# Side-chain changes in a minibinder against a resolvase domain-containing protein

The binder covered a largely helical, hydrophobic surface of a resolvase domain-containing protein from Enterobacteriaceae. Leucine, isoleucine, valine and methionine side chains made up much of this surface, with polar and acidic residues among and beside them. The binder, 64 residues long, lay against it with two helices.

Target sequence: MNVRIYCRASTEGQHADRALTSLREFSKLKGWQIAGEYIENASGAKLERIELMRLLSEAQPGDLLLVEAIDRLSRLEHSAWVELKDTLNRKGLIIVSMDLPTSWQMVEMAGNDLTSGILRAVNAMLIDILATMARQDYETRRKRPTARHRAG

Starting binder sequence: SREELRRLFREMQRLAAQMLQELKEVARRRKGSEESKKEKERIAEKYARKLRRKPRKFYRLASQ

Predicted complex (target, then binder):
């Protein structure tokens, strides 16, 4: 299995190395070959997807897209998230997230089994739901903390 | 409510984990047989149906 690691640098910058180390260790424990590492710049708003686009251009069918948490991908607007999922599906890429154990357990189970199509569909569904929850949590935090900062 | 949404997600995640456990048990018991293959398909379809109904409820609640 080839894996492509995607990280977003936080505003604290230095923590990107910890995320990358965790993802590397996880990949080694699973016996996955790391085919690429992509670290997105947290400071650029819309430009923060440059490394994701590089990942998509370099990826091969069957590659895993590995993240620490789905919210690393799900800051996209809903329509952009839908487009990303469609692109991943057309390219034969599979999302795996450390915060969703079933995502990598289903990959390990799928093999070339006749149930693999159903397993992939269930995995895609759970990822989409988790992304929706992460998006709503982001919207809630933005409103409440931002309301206090608006007082300036 | 946010708590209700999180509870529903955890239910769906639990069902997916149960499906994987059942599939794993069938695979260990009768590796590679045609009967094992059919049983795996029935298990996967059973849980897919259970999970399919819950995402509709999730998105309905999330849109409120």
């Amino acid at each position: 299995m080839n894996v492509r690691i995607y990280c977003r640098a936080s505003t604290e910058g230095q923590h990107a190395d910890r995320a990358l180390t965790s993802l590397r260790e996880f990949s080694k424990l699973k016996g996955w070959q790391i085919a690429g590492e992509y670290i997105e710049n947290a400071s650029g708003a819309k430009l923060e997807r440059i490394e994701l686009m590089r990942l998509l251009s370099e990826a091969q069918p069957g590659d895993l897209l590995l993240v620490e948490a789905i919210d690393r991908l799900s800051r996209l607007e809903h329509s952009a998230w839908v487009e990303l999922k469609d692109t991943l599906n057309r390219k034969g890429l599979i999302i795996v997230s450390m915060d969703l154990p079933t995502s990598w357990q289903m990959v390990e189970m799928a093999g070339n089994d006749l149930t693999s199509g159903i397993l992939r569909a269930v995995n895609a569904m759970l990822i989409d739901i988790l992304a929706t929850m992460a998006r709503q949590d982001y919207e809630t935090r933005r409103k409440r903390p931002t309301a206090r900062h608006r007082a300036g | 409510s946010r708590e209700e949404l999180r509870r529903l997600f955890r239910e769906m995640q639990r069902l997916a984990a149960q499906m994987l456990q059942e599939l794993k048990e069938v695979a260990r018991r009768r590796k590679g047989s045609e009967e094992s293959k059919k049983e795996k398909e029935r298990i996967a379809e059973k849980y897919a149906r259970k999970l399919r109904r819950k995402p509709r409820k999730f998105y309905r609640l999330a849109s409120q």

All structures and effects on binding described here were computed, not measured, and reflect how a structure prediction model judged each interface. At every step, changes were made to the best design so far and the variant was compared with that design.

## Step 1: M19K

M19K was predicted to impair binding severely. In the starting design, M19 on the binder's first helix rested against target L119 and V122, whereas the lysine variant could not be placed on the target with confidence. A charge probably suited this nonpolar patch poorly, since it would lose water without gaining a partner. The change was discarded.

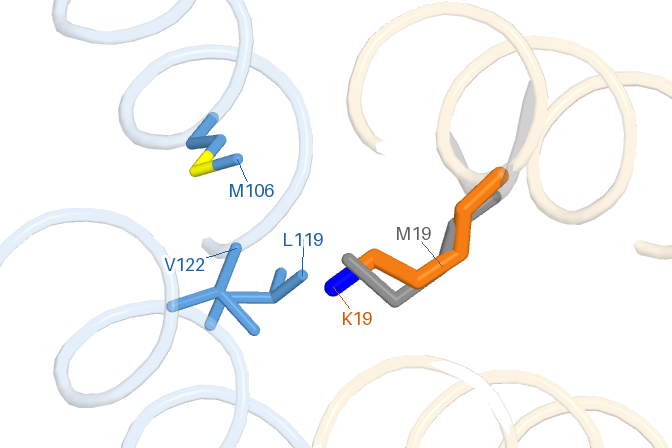
Close-up of M19K with target M106, L119 and V122, showing the old side chain in gray, the new one in orange and target residues in blue. The close-ups each come from a single predicted structure, whose polar contacts are dashed; only those that persist from model to model count as bonds in the text.

## Step 2: L5M + L20K + A27M + E45R

This combination was expected to reduce affinity sharply, and it yielded no reliable model of the complex. Binder L20 had been nestled among target T102, Q105, M106, M109 and L119, while L5 had only grazed the target and A27 and E45 had made no consistent contact. A charge at position 20 was therefore the likeliest cause, although no variant tested it alone. The starting design was retained.

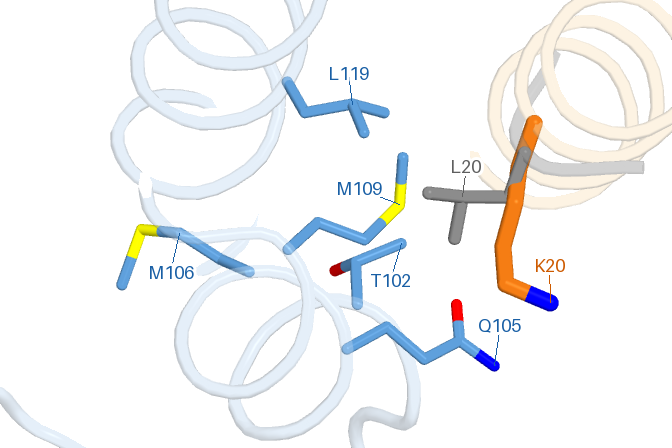
Close-up of L20K with target T102, Q105, M106, M109 and L119.

## Step 3: F58N

The predicted effect of F58N was negative. The phenylalanine, near the end of the binder's second helix, had covered target I129, T132 and M133, and asparagine kept no lasting contact with them. The smaller, polar side chain presumably left this patch exposed, and it was not adopted.

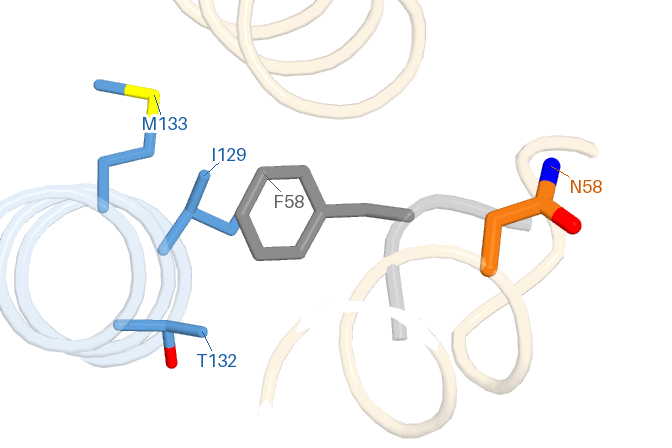
Close-up of F58N with target I129, T132 and M133.

## Step 4: E41D

E41D was predicted to improve binding. On the second helix, E41 had leaned on target L114, whereas aspartate, with the same charge and one less methylene, showed no persistent contact in this model. These contacts did not explain the gain, although later models placed D41 against target L114 and hydrogen bonded to T115. The variant became the best design so far.

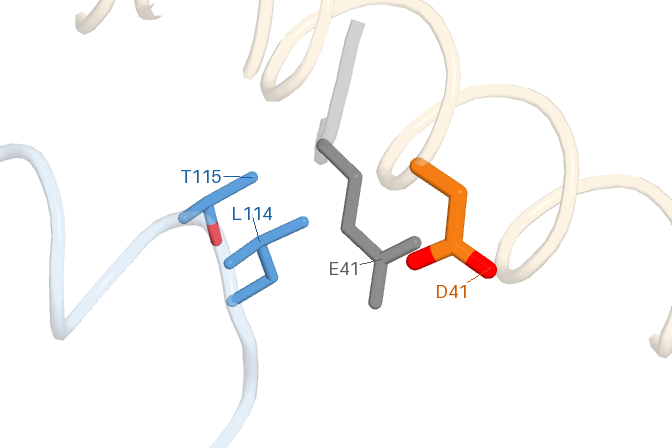
Close-up of E41D with target L114 and T115.

## Step 5: A16F

A16F was predicted to be deleterious. Alanine, midway along the first helix, had scarcely reached the target, while phenylalanine pressed against target T102, M106, L119, V122, N123 and L126. An aromatic ring seemed chemically suited to this mostly nonpolar site, so the contacts left the result unexplained. Broader contact did not by itself bring a better prediction, and A16 stayed in place at this step.

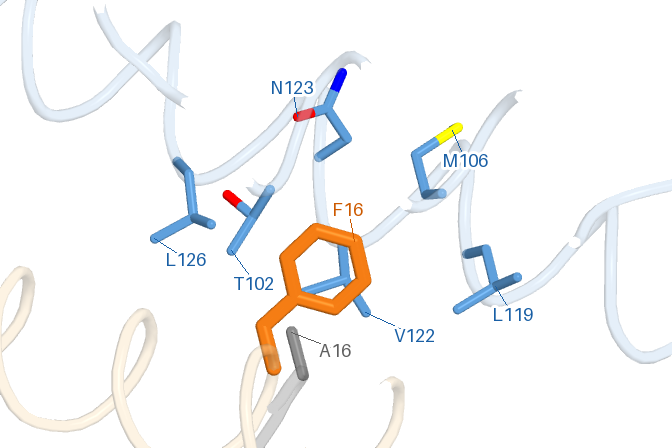
Close-up of A16F with target T102, M106, L119, V122, N123 and L126.

## Step 6: P55A

P55A was predicted to stabilize the complex. Proline and alanine both touched target M125. Elsewhere, a salt bridge from binder R6 to target D137 and a contact from binder K24 to target M109, both seen in the starting design, reappeared. Proline lacks the backbone NH that a helix uses for hydrogen bonding, so alanine may have given a more regular second helix. The change was carried forward alongside E41D.

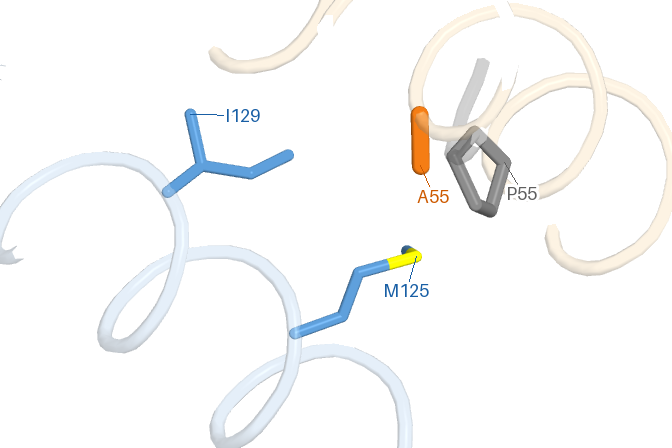
Close-up of P55A with target M125 and I129, with the old binder laid onto the new pose.

## Step 7: Q13W

A large drop in affinity was expected from Q13W. Glutamine on the first helix had met L100 in a target loop. Tryptophan kept that contact and extended to target T102, but binder F9 lost its hold on target L126. The bulky indole may have displaced the helix enough to disturb packing one turn away. It was rejected.

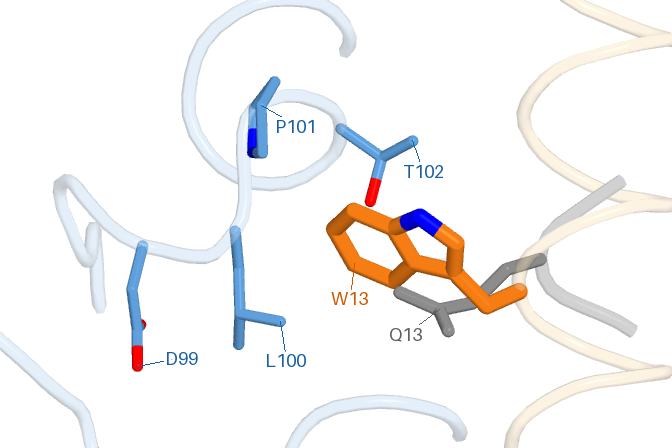
Close-up of Q13W with target D99, L100, P101 and T102.

## Step 8: A48L

A48L was predicted to be neutral. On the second helix, alanine had only brushed target I118 and V122. Leucine settled against I118, while binder R6 lost contact with target M133. The site apparently had room for a larger nonpolar group without rewarding it, and alanine was kept.

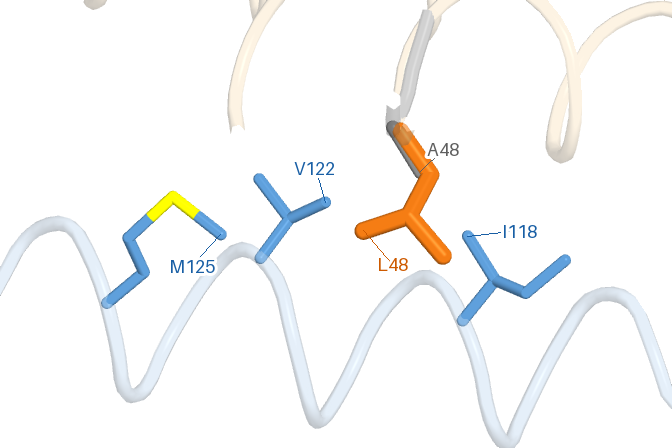
Close-up of A48L with target I118, V122 and M125.

## Step 9: D41Y

D41Y was expected to leave affinity about the same. In the best design so far, D41 touched target L114 and formed hydrogen bonds with T115, including its backbone. Tyrosine kept the L114 contact and the bond from its own backbone, and added packing on target I118, but gave up the other bonds to T115. The binder also lost the R6 salt bridge and the contacts of M19 with target V122 and of L23 with target T115. New packing may have offset these losses. D41 was retained.

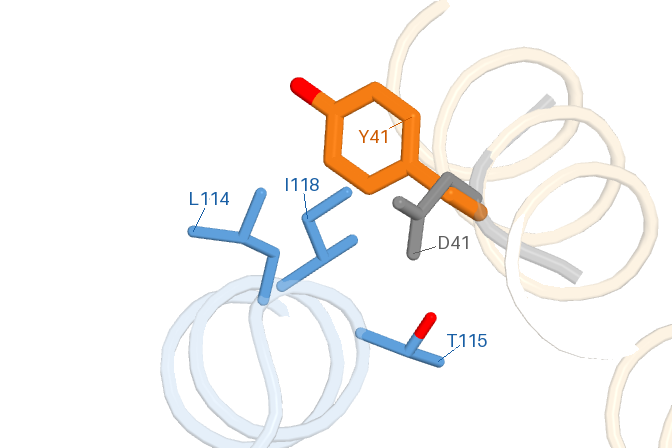
Close-up of D41Y with target L114, T115 and I118.

## Step 10: E45D

The predicted effect of E45D was negligible. Glutamate on the second helix had skimmed target L114 and I118, and aspartate skimmed only I118. Binder K40 and A44 lost their contacts with target T115, at no evident cost. Position 45 appeared too peripheral for side-chain length to matter much, and the change was not taken up.

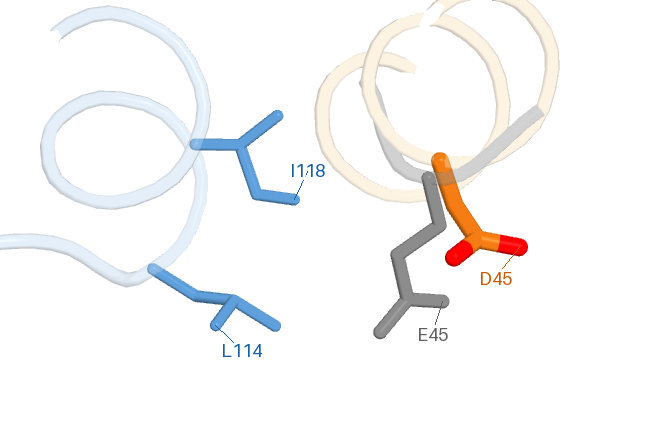
Close-up of E45D with target L114 and I118.

## Step 11: F58V

F58V was predicted to impair binding. Valine still reached target I129 but fell short of T132 and M133, which phenylalanine had also covered. Together with F58N, this suggested that the site needed a large side chain as well as a nonpolar one. F58 was kept.

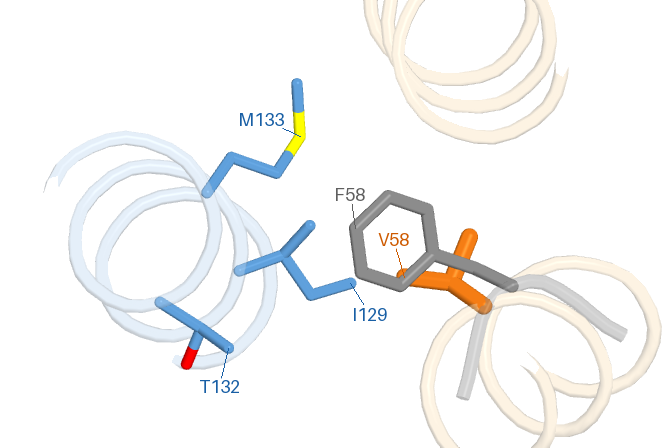
Close-up of F58V with target I129, T132 and M133.

## Step 12: M12A + L20I + E34A + E45I

Together, these changes were predicted to be neutral. Binder M12 had lain across target M125, L126 and I129, whereas alanine hardly reached L126. Isoleucine at position 20 preserved the contacts with target T102, Q105, M106 and M109. Position 34 remained clear of the target and position 45 remained marginal, while binder F9 exchanged target L126 for L100. The loss of M12 packing was thus either inexpensive or masked by the other changes. None was carried forward.

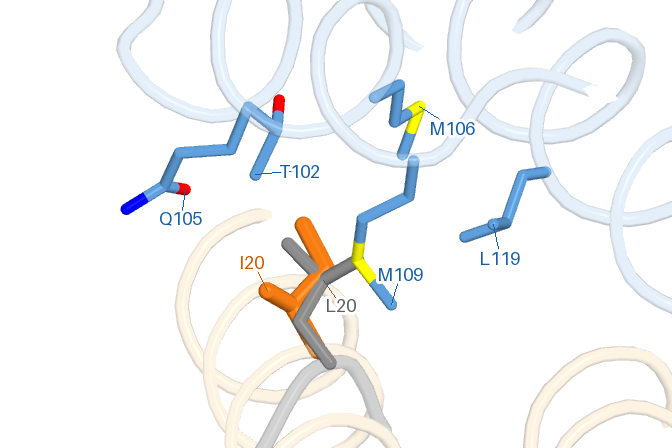
Close-up of L20I with target T102, Q105, M106, M109 and L119.

## Step 13: L20F

L20F was predicted neither to improve nor to impair binding appreciably. Phenylalanine kept the leucine's contacts with target T102, Q105, M106 and M109 and added L119. Meanwhile, binder F9 parted from target L126, and binder Q13 from target L100. This methionine-lined site seemed to accept nonpolar side chains of different shapes. Leucine remained.

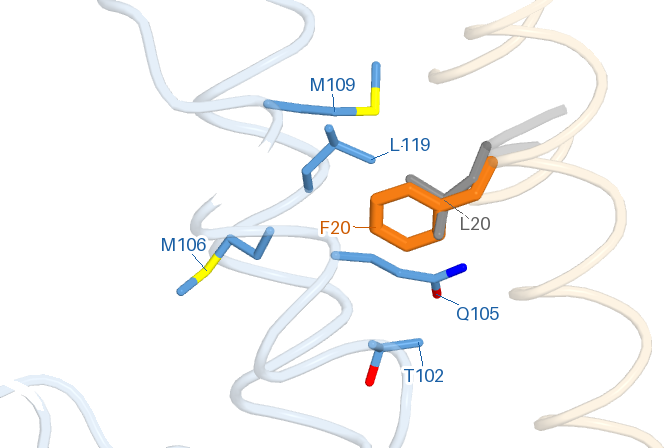
Close-up of L20F with target T102, Q105, M106, M109 and L119.

## Step 14: F9Y + L23Y + K40R + Y59F

This set was predicted to destabilize the complex greatly. At binder position 9, tyrosine kept target I129, L130 and M133 but lost L126. At position 23, tyrosine retained target M109, T115 and L119 and formed hydrogen bonds to D113, S116 and the backbone of A110. Binder R40 added a salt bridge to target D113, while F59 lacked the hydroxyl that had bonded to target D128, although it packed against D128, I129 and T132.

Binder M19, L20 and D41 also lost contacts, with target V122, T102 and the T115 backbone, respectively. The new polar interactions evidently did not compensate, but no single change could be blamed from this step. All four were dropped.

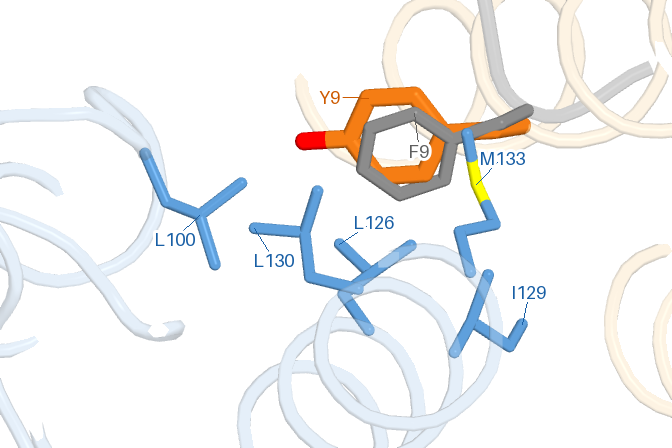
Close-up of F9Y with target L100, L126, I129, L130 and M133.

## Step 15: L23F

L23F was predicted to be strongly deleterious. Phenylalanine on the first helix met the same target residues as leucine, M109, T115 and L119, but binder K40 and D41 lost their backbone hydrogen bonds to T115. The ring may have crowded this spot and pushed the second helix away from the target. Similar crowding by tyrosine could have contributed in step 14. L23 was retained.

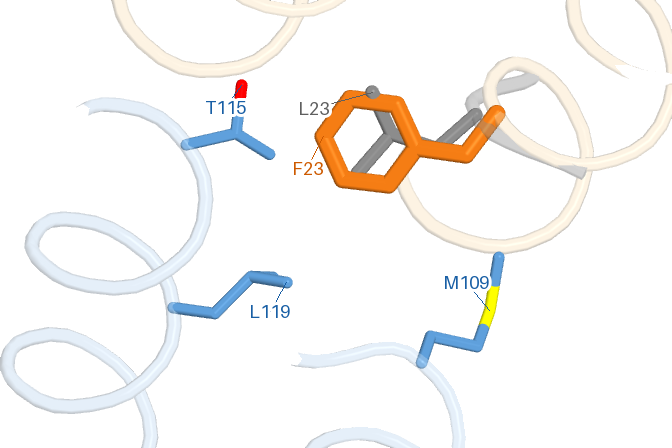
Close-up of L23F with target M109, T115 and L119.

## Step 16: R2K

Little change in affinity was expected from R2K. At the start of the first helix, lysine preserved the salt bridge that arginine had made with target D137, and binder E45 gained contact with target I118. Either positive side chain appeared adequate, and arginine was left in place.

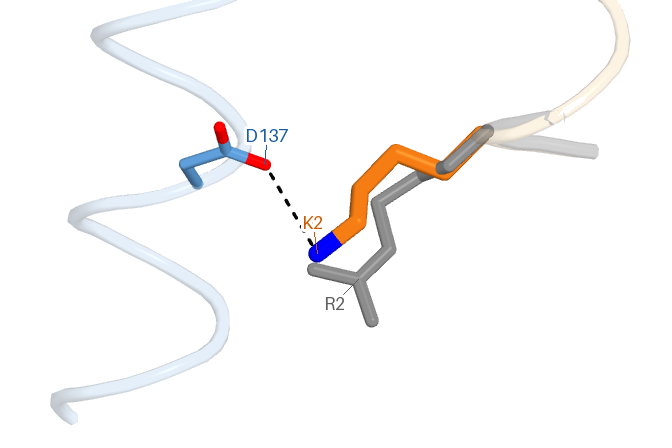
Close-up of R2K with target D137.

## Step 17: L5Q + Q13E + A16F + K24R

These changes, all on the first helix, were together expected to enhance affinity. F16 filled the site formed by target T102, M106, L119, V122, N123 and L126, which alanine had left largely vacant. Binder Q5 still only grazed target M133 and Q136, E13 kept target L100, and R24 kept target M109. Binder R6, M19 and L23 lost contact with target M133, V122 and M109, respectively.

F16 made the most visible difference, yet it had touched the same residues in step 5, when its predicted effect was negative. P55A or the accompanying changes may have helped to accommodate the ring, but the contacts did not show how, and no single change could be credited. All four were kept.

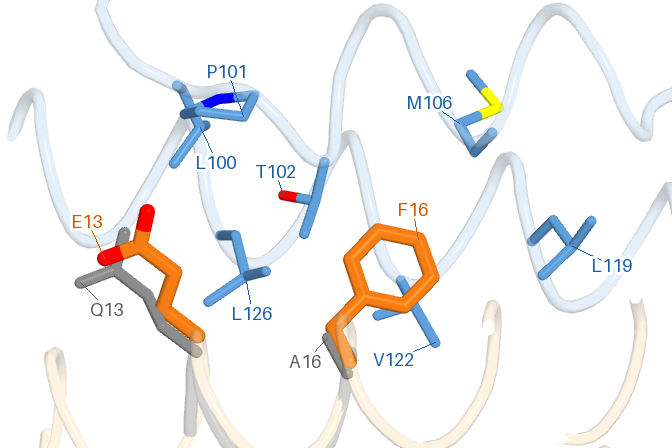
Close-up of A16F and Q13E with target L100, P101, T102, M106, L119, V122 and L126.

## The final design

The best design overall carried L5Q + Q13E + A16F + K24R + E41D + P55A. It was predicted to bind far better than the starting design, and its interface was modelled with confidence.

Final binder sequence: SREEQRRLFREMERLFAQMLQELREVARRRKGSEESKKEKDRIAEKYARKLRRKARKFYRLASQ

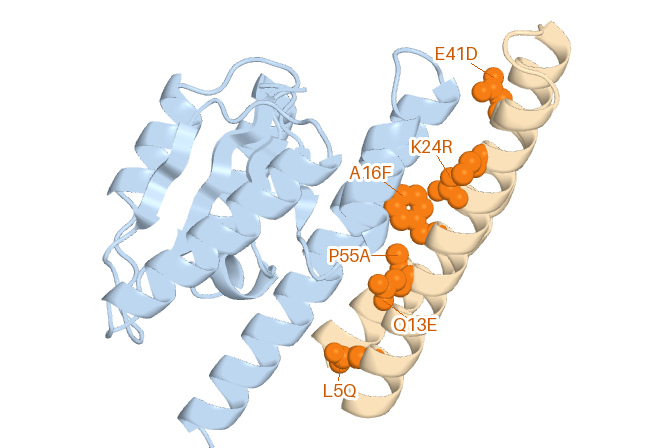
The whole final complex, with the target in pale blue, the binder in pale orange and side chains that differ from the start as orange spheres.

## What this target wants from a binder

The predictions favored a continuous nonpolar face, carried by binder F9, F16, M19, L20, L23 and F58. Position 58 called for a large hydrophobic side chain spanning target I129, T132 and M133, and position 19 for a nonpolar one against target L119. Position 20 accepted leucine or phenylalanine, and isoleucine in combination, whereas position 23 preferred leucine to an aromatic ring. F16 was favored only alongside other changes, and F9 was never varied alone.

Around this face, the predictions favored a positive charge at binder position 2 facing target D137, where arginine and lysine were interchangeable. Aspartate was preferred to glutamate at position 41 beside target T115, with tyrosine doing about as well as aspartate, and alanine was preferred to proline at position 55. Binder Y59 kept its hydrogen bond to target D128, although its importance was not tested separately. Positions 45 and 48 tolerated the single changes tried.

The predictions argued against lysine in the nonpolar face, smaller side chains at position 58, tryptophan at position 13 and aromatic rings at position 23. They favored side chains that fitted without disturbing their neighbors, since added contacts alone did not reliably improve predicted binding.